Changing a minibinder against a DNA methyltransferase, one trial at a time

The target is methylated-DNA--protein-cysteine methyltransferase from Erysipelotrichaceae.

Target sequence: MYFDDYFSPLGKMRITSDGEAITGCWFEDQKQPATKSERSPCPVIVQAKQWLDAYFQGERVPVTFPLRPDGTPFQKEVLATLTNLAYGQTTTYQAVARQMNKGSARAVGRAVARNPILILIPCHRVLGANGKLTGYAGGLARKEALLRREGVL

Starting binder: MDRREKKRLFRELLRELRRLKRRRERRIRRRRKRRRFRRLVNETARFARGLVRKGRYRLAFEILYTQFKKQGGGDRRILRRIARFLARR

Structure prediction before any mutation:
């Protein structure tokens, strides 16, 4: 397992990989860092960091490296559906369930809340009814900031 | 003026128009880059100000310091920028 830190405009993030694909990307502003003492980067983590640099500079770039989120088959289907959301495009939990022809807005919401690969899998682009932000694994303040960067808000 | 002179002058005009077009394109690119940078700095500040309101002062400082350090300058200048930025609202 490989990891590195990324210092984003919204706080420090950790990026993880199995060597071939990105497996995690999350904010580390709470606590308990892993007890590992040493970074272990790899080529796909370098690609992810370069992508995040471009994203935070306002560029609309495709993700050209593999993402491998862990989760149940339903969660993986939800996350795969989200990868089709373009920069500045939003959807709703209900619309995702309808597109998948399974689940419910609530079930989609639970799966989105457990997204292990923030920003690269754009769960911040999924809104509740009436445009409410409702939840985000990185916190609602960051969800709002990401949406403002994308011109949604 | 003979036909050959008109052709030469026309070719020179086309070269000038291309130069002006390239200069305009560079100016537009530079302006877009400055606008994008300003927007990103403002959005980072908005997020950091929200953290201050929630009592997350250390995180807000780290975010702003990291952002402003990318522009260069000494720590005193960066600290002054952070102070002015947070004090504006």
């Amino acid at each position: 397992m490989y990891f590195d830190d990324y210092f984003s405009p919204l706080g420090k993030m950790r990026i993880t990989s199995d060597g071939e694909a990105i497996t995690g990307c999350w904010f580390e502003d709470q606590k308990q860092p892993a007890t590992k003492s040493e970074r272990s980067p790899c080529p796909v983590i370098v690609q992810a960091k370069q992508w995040l640099d471009a994203y935070f500079q306002g560029e609309r770039v495709p993700v050209t490296f593999p993402l491998r989120p862990d989760g149940t088959p339903f969660q993986k289907e939800v996350l795969a559906t989200l990868t089709n959301l373009a920069y500045g495009q939003t959807t709703t939990y209900q619309a995702v369930a309808r597109q998948m022809n399974k689940g419910s807005a609530r079930a989609v919401g639970r799966a989105v809340a457990r997204n292990p690969i923030l920003i690269l899998i754009p769960c911040h682009r999924v809104l509740g009814a009436n445009g409410k932000l409702t939840g985000y694994a990185g916190g609602l303040a960051r969800k709002e900031a990401l949406l403002r960067r994308e011109g949604v808000l | 003026m003979d036909r050959r002179e008109k052709k030469r002058l026309f070719r020179e005009l086309l070269r000038e128009l291309r130069r002006l077009k390239r200069r305009r394109e560079r100016r537009i690119r530079r302006r877009r880059k400055r606008r994008r940078f300003r927007r990103l700095v403002n959005e980072t500040a908005r997020f950091a100000r929200g953290l201050v309101r929630k009592g997350r002062y250390r995180l807000a400082f780290e975010i702003l310091y990291t952002q402003f350090k990318k522009q260069g300058g000494g720590d005193r200048r960066i600290l002054r920028r952070i102070a002015r930025f947070l004090a504006r609202r």

All structures and binding outcomes here were computed, and none was measured.

In trial 1, R36L was predicted to be binding-neutral against the parent, meaning the best design so far. In the binder's second helix, R36 had packed against target Q57, hydrogen-bonded to its backbone and formed a salt bridge with target E59. Leucine only grazed target Q57 and G58, but binder R39, L40 and E43 picked up contacts with target R148 and R149, which may have compensated. The parent stayed.

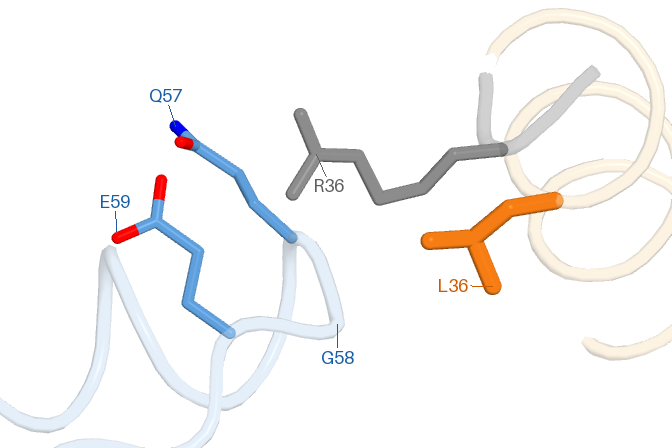
R36L beside target Q57, G58 and E59, with the old side chain gray, the new one orange and target residues blue. Only one of the repeated predictions is pictured each time, with dashes for its possible hydrogen bonds; the description keeps to bonds found in a majority of the models.

Trial 2 tried K54E, and predicted affinity was higher than the parent's. Late in helix 2, the lysine had only brushed target A141. Glutamate packed against it and hydrogen-bonded to the backbone of target L140 and A141, plausibly because a carboxylate can accept bonds from backbone NH groups and lysine cannot. The pose shifted, bringing binder L51 onto A141 while R36 and L40 lost packing around target Q57. K54E was carried forward.

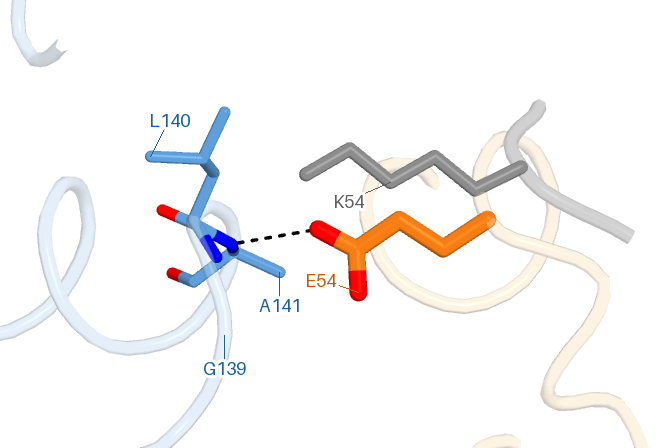
K54E near target G139, L140 and A141, with the old binder laid onto the new pose.

With F47M + R56D in trial 3, predicted affinity diminished sharply. Binder F47, in helix 2, had rested against target L10, A141, R142 and A145, and binder R56, in the following loop, had formed a salt bridge with target D29. The variant could not be placed reliably. Removing the ring or putting an acid opposite D29 could each explain that.

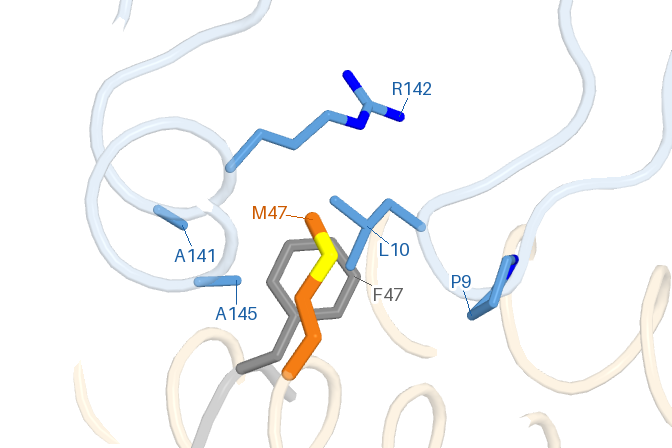
F47M among target P9, L10, A141, R142 and A145.

Trial 4 took F47M alone, and the predicted outcome was a large loss of affinity. Again no dependable pose emerged, so this change was damaging even without R56D. Methionine is hydrophobic but narrow and flexible, and it probably could not cover that target patch as a flat ring did.

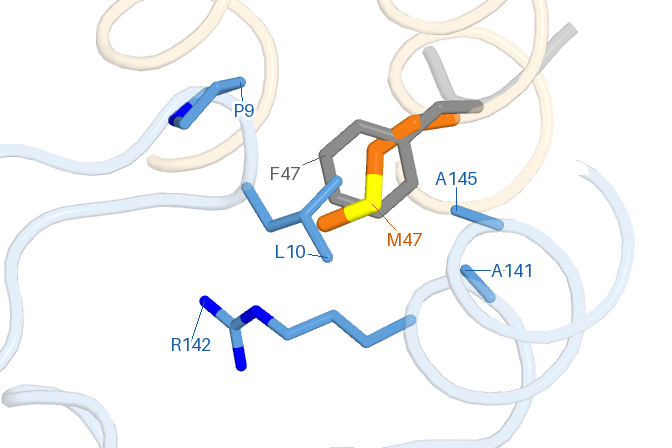
F47M with target L10, A141, R142 and A145 around it.

The R53Q + E54D variant of trial 5 showed poorer predicted binding. Binder R53 had been in only marginal contact with target E144, and neither new residue held a contact. The backbone hydrogen bonds from E54 disappeared, and the shifted pose took binder F47 off target A145 and L51 off A141. Aspartate may be too short to reach that backbone, though the two changes were not separated.

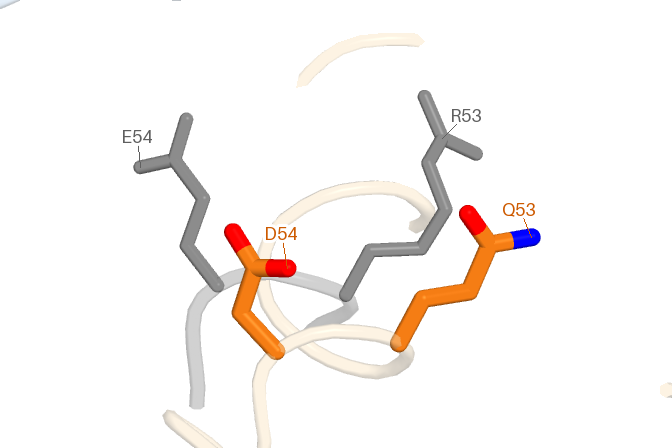
R53Q + E54D, with the old binder laid onto the new pose and no target residue close enough to draw.

In trial 6, the computed effect of K70R was neutral. Neither side chain made a lasting target contact from this spot in helix 3, and the charge was conserved, so the interface had little reason to respond. The parent kept its lysine.

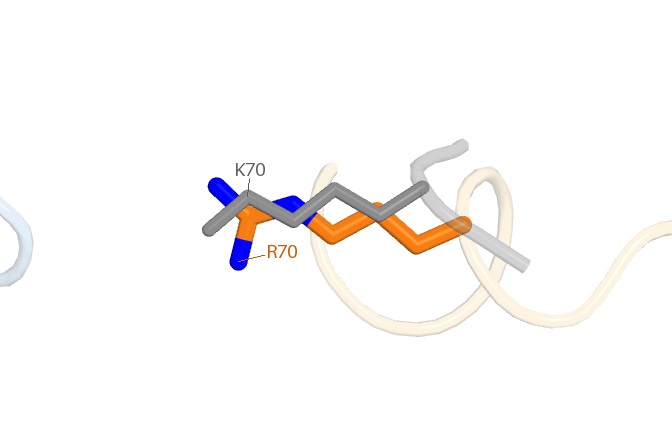
K70R, with no target residue close enough to draw.

For trial 7, R56L was predicted to hinder binding severely. Leucine could not replace the salt bridge to target D29, and the model found no convincing pose. The arginine had also sat near the like-charged target R142, but pairing with D29 apparently outweighed that repulsion.

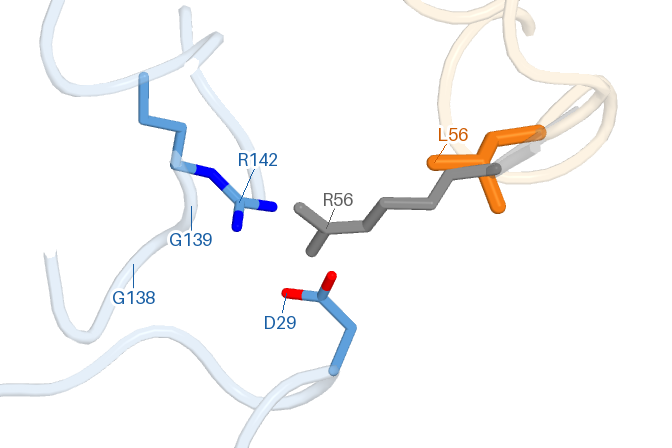
R56L near target D29, G138, G139 and R142.

Trial 8 combined F47I + E54S, and predicted affinity was far lower. The binder lost both its ring against target L10 and A141 and the carboxylate that had reached the target backbone, leaving its position uncertain. Isoleucine's shape is a poor copy of phenylalanine's and serine is short, so either could have contributed.

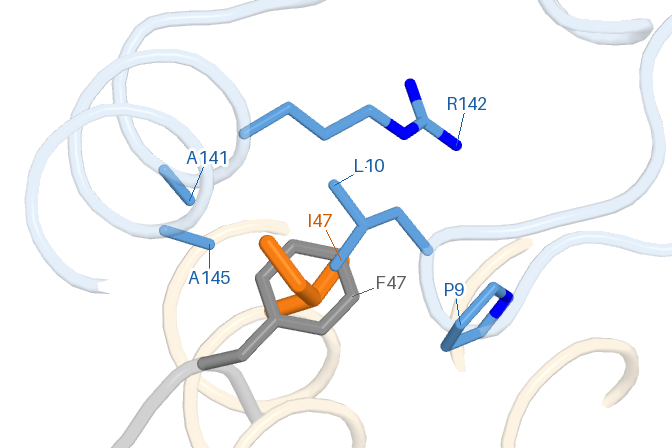
F47I among target P9, L10, A141, R142 and A145.

With L59M in trial 9, modelled affinity diminished relative to the parent. Binder L59, in helix 3, had made only glancing contact with target D29 and R142, yet the methionine variant had no trustworthy pose. Such light contacts do not explain the loss.

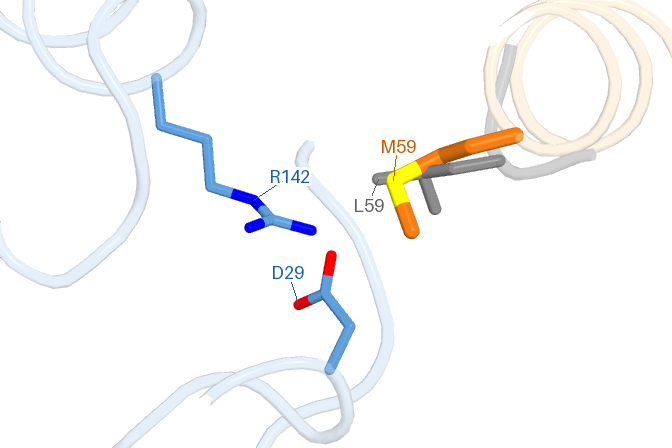
L59M beside target D29 and R142.

Trial 10 tested L59D, and the predicted outcome was a loss of affinity. Aspartate found no stable partner, even with target R142 in the vicinity. The binder moved, gaining contacts at target Q57, G58 and R148 but losing F47 against A145, L51 against A141 and the E54 bond to L140. Since both replacements fared worse, leucine may help hold this end of the binder in shape.

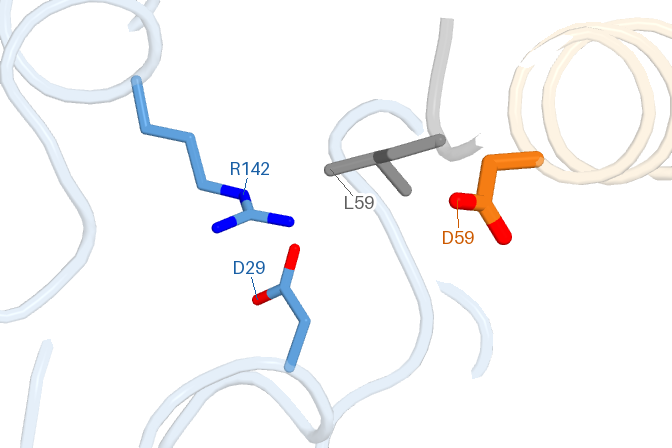
L59D beside target D29 and R142.

The R46D + F47V variant of trial 11 showed much poorer predicted binding. Binder R46, in helix 2, had packed against target R148 despite their like charges, so an acid there might seem attractive. But valine removed much of the bulk at 47, and no reliable pose remained. Given the F47M result, valine was the likelier culprit, and R46D could not be judged separately.

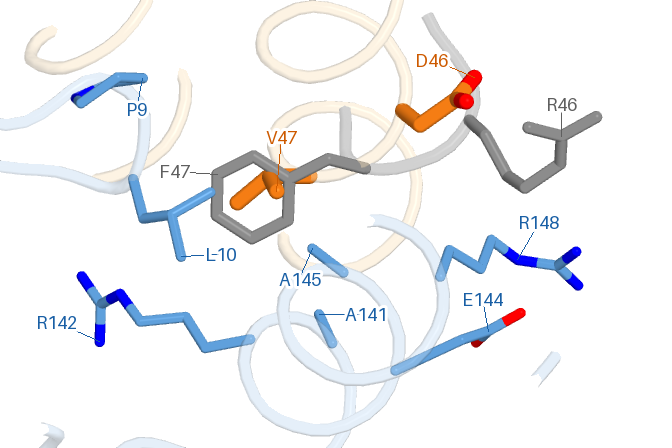
R46D + F47V near target L10, A141, R142, E144, A145 and R148.

In trial 12, the computed effect of R46K + G50K was strongly unfavorable. The first change kept the positive charge facing target R148. The second put a long, charged side chain where a helix 2 glycine had just skimmed target A141. The complex could not be modelled with confidence, perhaps because of crowding at 50, though neither change was tried alone.

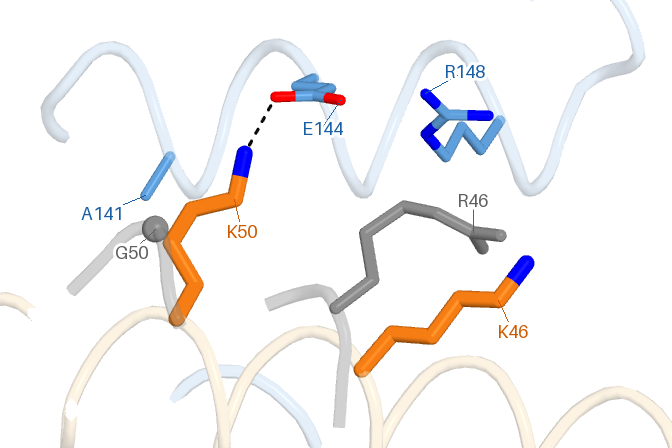
R46K + G50K near target A141, E144 and R148.

For trial 13, R46E + R56E was predicted to hinder binding badly. Glutamate at 46 could in principle pair with target R148, but glutamate at 56 swapped the salt bridge to target D29 for a likely repulsion. No credible pose was found. As with R56L, losing the loop arginine may have been enough.

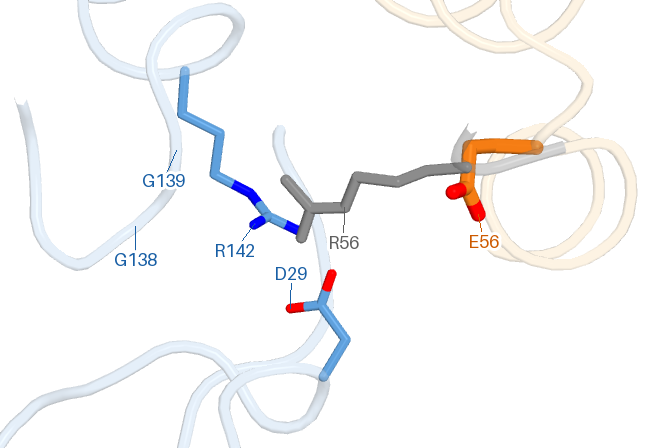
R56E near target D29, G138, G139 and R142.

Trial 14 introduced T66V + Q71Y, and predicted affinity was far higher. Neither helix 3 position held a steady target contact before or after, and the only gain was a hydrogen bond from binder R36 to the target Q57 backbone. The contacts hardly explain so large an effect. The more hydrophobic side chains may have steadied the binder's own fold, but neither can be credited alone. Both were carried forward.

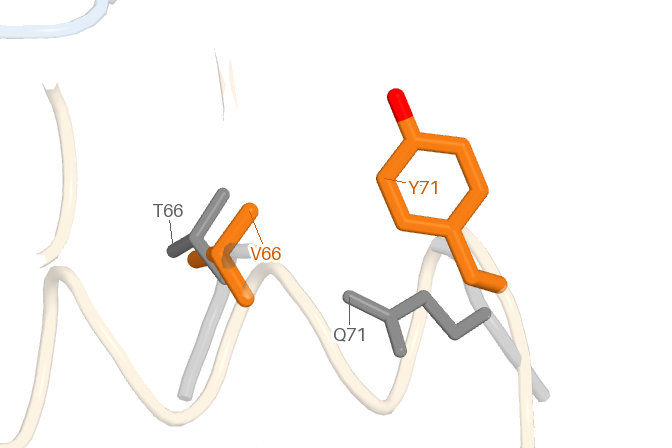
T66V + Q71Y, with no target residue close enough to draw.

With I63H in trial 15, predicted affinity diminished greatly. In helix 3, I63 had packed against target L10. Histidine kept that contact and added a hydrogen bond to the target G11 backbone, while binder E43 gained a salt bridge with target R149. The added contacts do not account for the decline, but a polar ring may be costly to bury against this nonpolar loop.

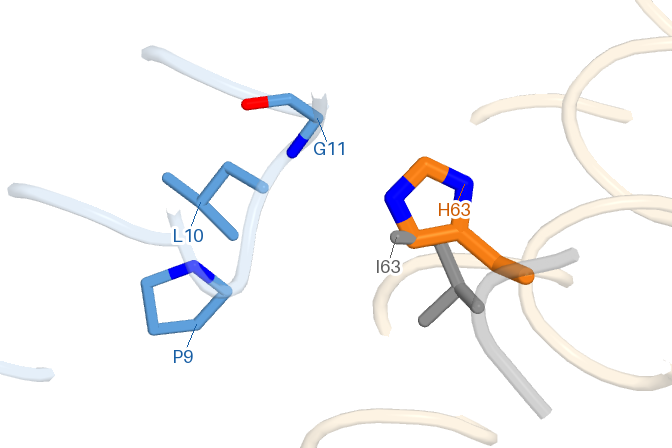
I63H beside target P9, L10 and G11.

Trial 16 tested R36N, and the predicted outcome was a gain of affinity. Asparagine kept the hydrogen bond to the target Q57 backbone and also packed against that residue. The pose shifted, with binder L40 and T44 settling on target P9 and I63 now covering P9, L10 and G11. Binder V66 lay against target F7, and K70 paired with target D53. The L51 packing on A141 and the E54 backbone bonds were lost. A short amide may have allowed a closer approach while keeping a bond that leucine could not make. R36N joined the parent.

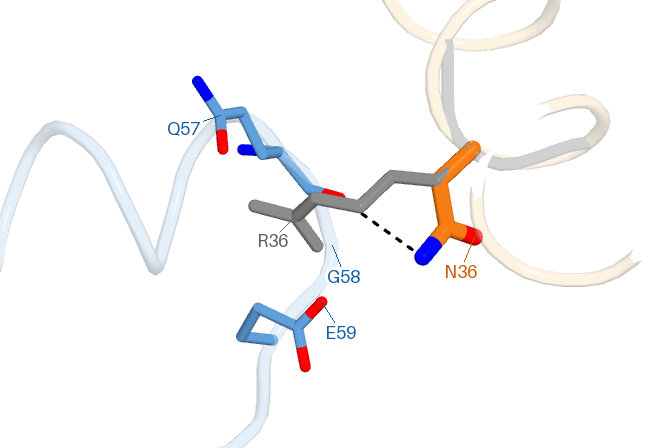
R36N beside target Q57, G58 and E59, with the old binder laid onto the new pose.

The I63H + K70R variant of trial 17 showed far poorer predicted binding. Histidine kept only a faint contact with target P9, and arginine did not maintain the salt bridge to target D53. Binder L40 and T44 left P9 and V66 left F7, while L51 and E54 regained earlier contacts and R53 paired with target E144. The binder seemed to slide back toward its previous pose.

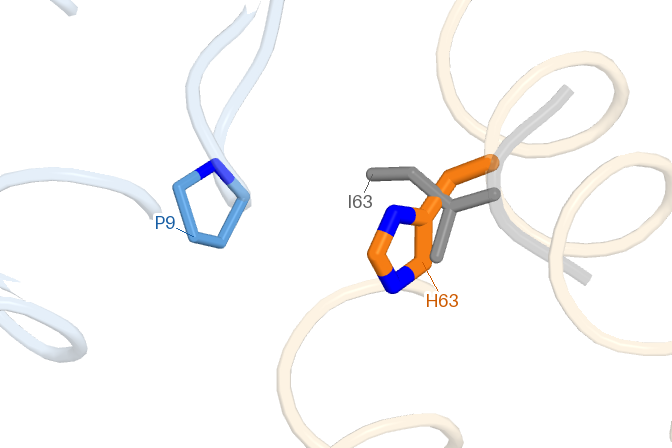
I63H near target P9, with the old binder laid onto the new pose.

In trial 18, the computed effect of I63H alone on this parent was strongly unfavorable. Histidine again scarcely reached target P9, and the same packing on P9 and F7 disappeared, so K70R was not needed for that damage. Histidine had now fared badly in two parents, which suggests that this loop prefers an aliphatic partner.

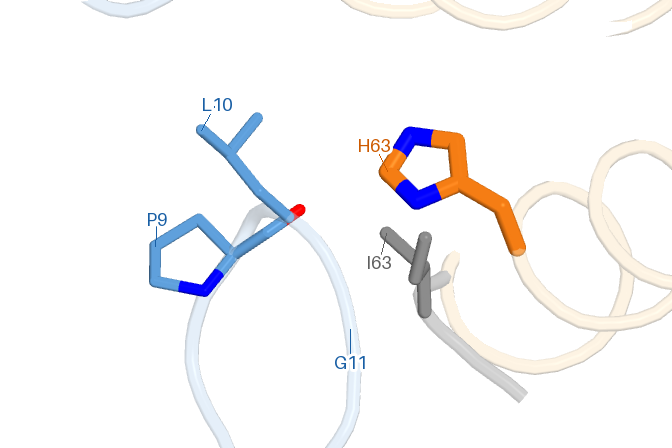
I63H beside target P9, L10 and G11.

The best design overall was the one from trial 16, carrying R36N + K54E + T66V + Q71Y. It had a confidently modelled interface and was predicted to bind far better than the start.

Final binder: MDRREKKRLFRELLRELRRLKRRRERRIRRRRKRRNFRRLVNETARFARGLVREGRYRLAFEILYVQFKKYGGGDRRILRRIARFLARR

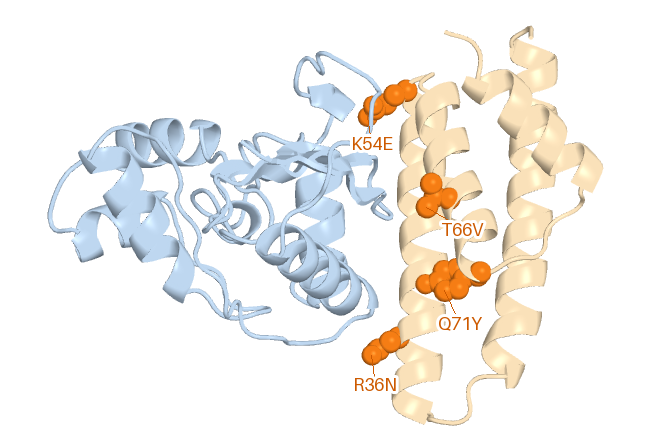
The whole final complex, with the target pale blue, the binder pale orange and the side chains that differ from the start as orange spheres.

For this target, the predictions favor a nonpolar center: phenylalanine at binder 47 against target L10, A141 and R142, and isoleucine at 63 over target P9, L10 and G11, supported by binder L40, T44 and V66. Around it, they favor arginine at 56 for target D29 and asparagine at 36 for the target Q57 backbone. The final model also paired binder R32, E43 and K70 with target E59, R148 and D53, respectively. Glutamate at 54 helped when introduced, although its backbone bonds did not survive the last shift, and V66 and Y71 helped as a pair.

The predictions argue against removing the ring at 47 or the positive charge at 56, placing histidine at 63, and replacing L59 with methionine or aspartate. Changes at 46 and 50 came only in combinations that fared badly, so those positions remain unresolved.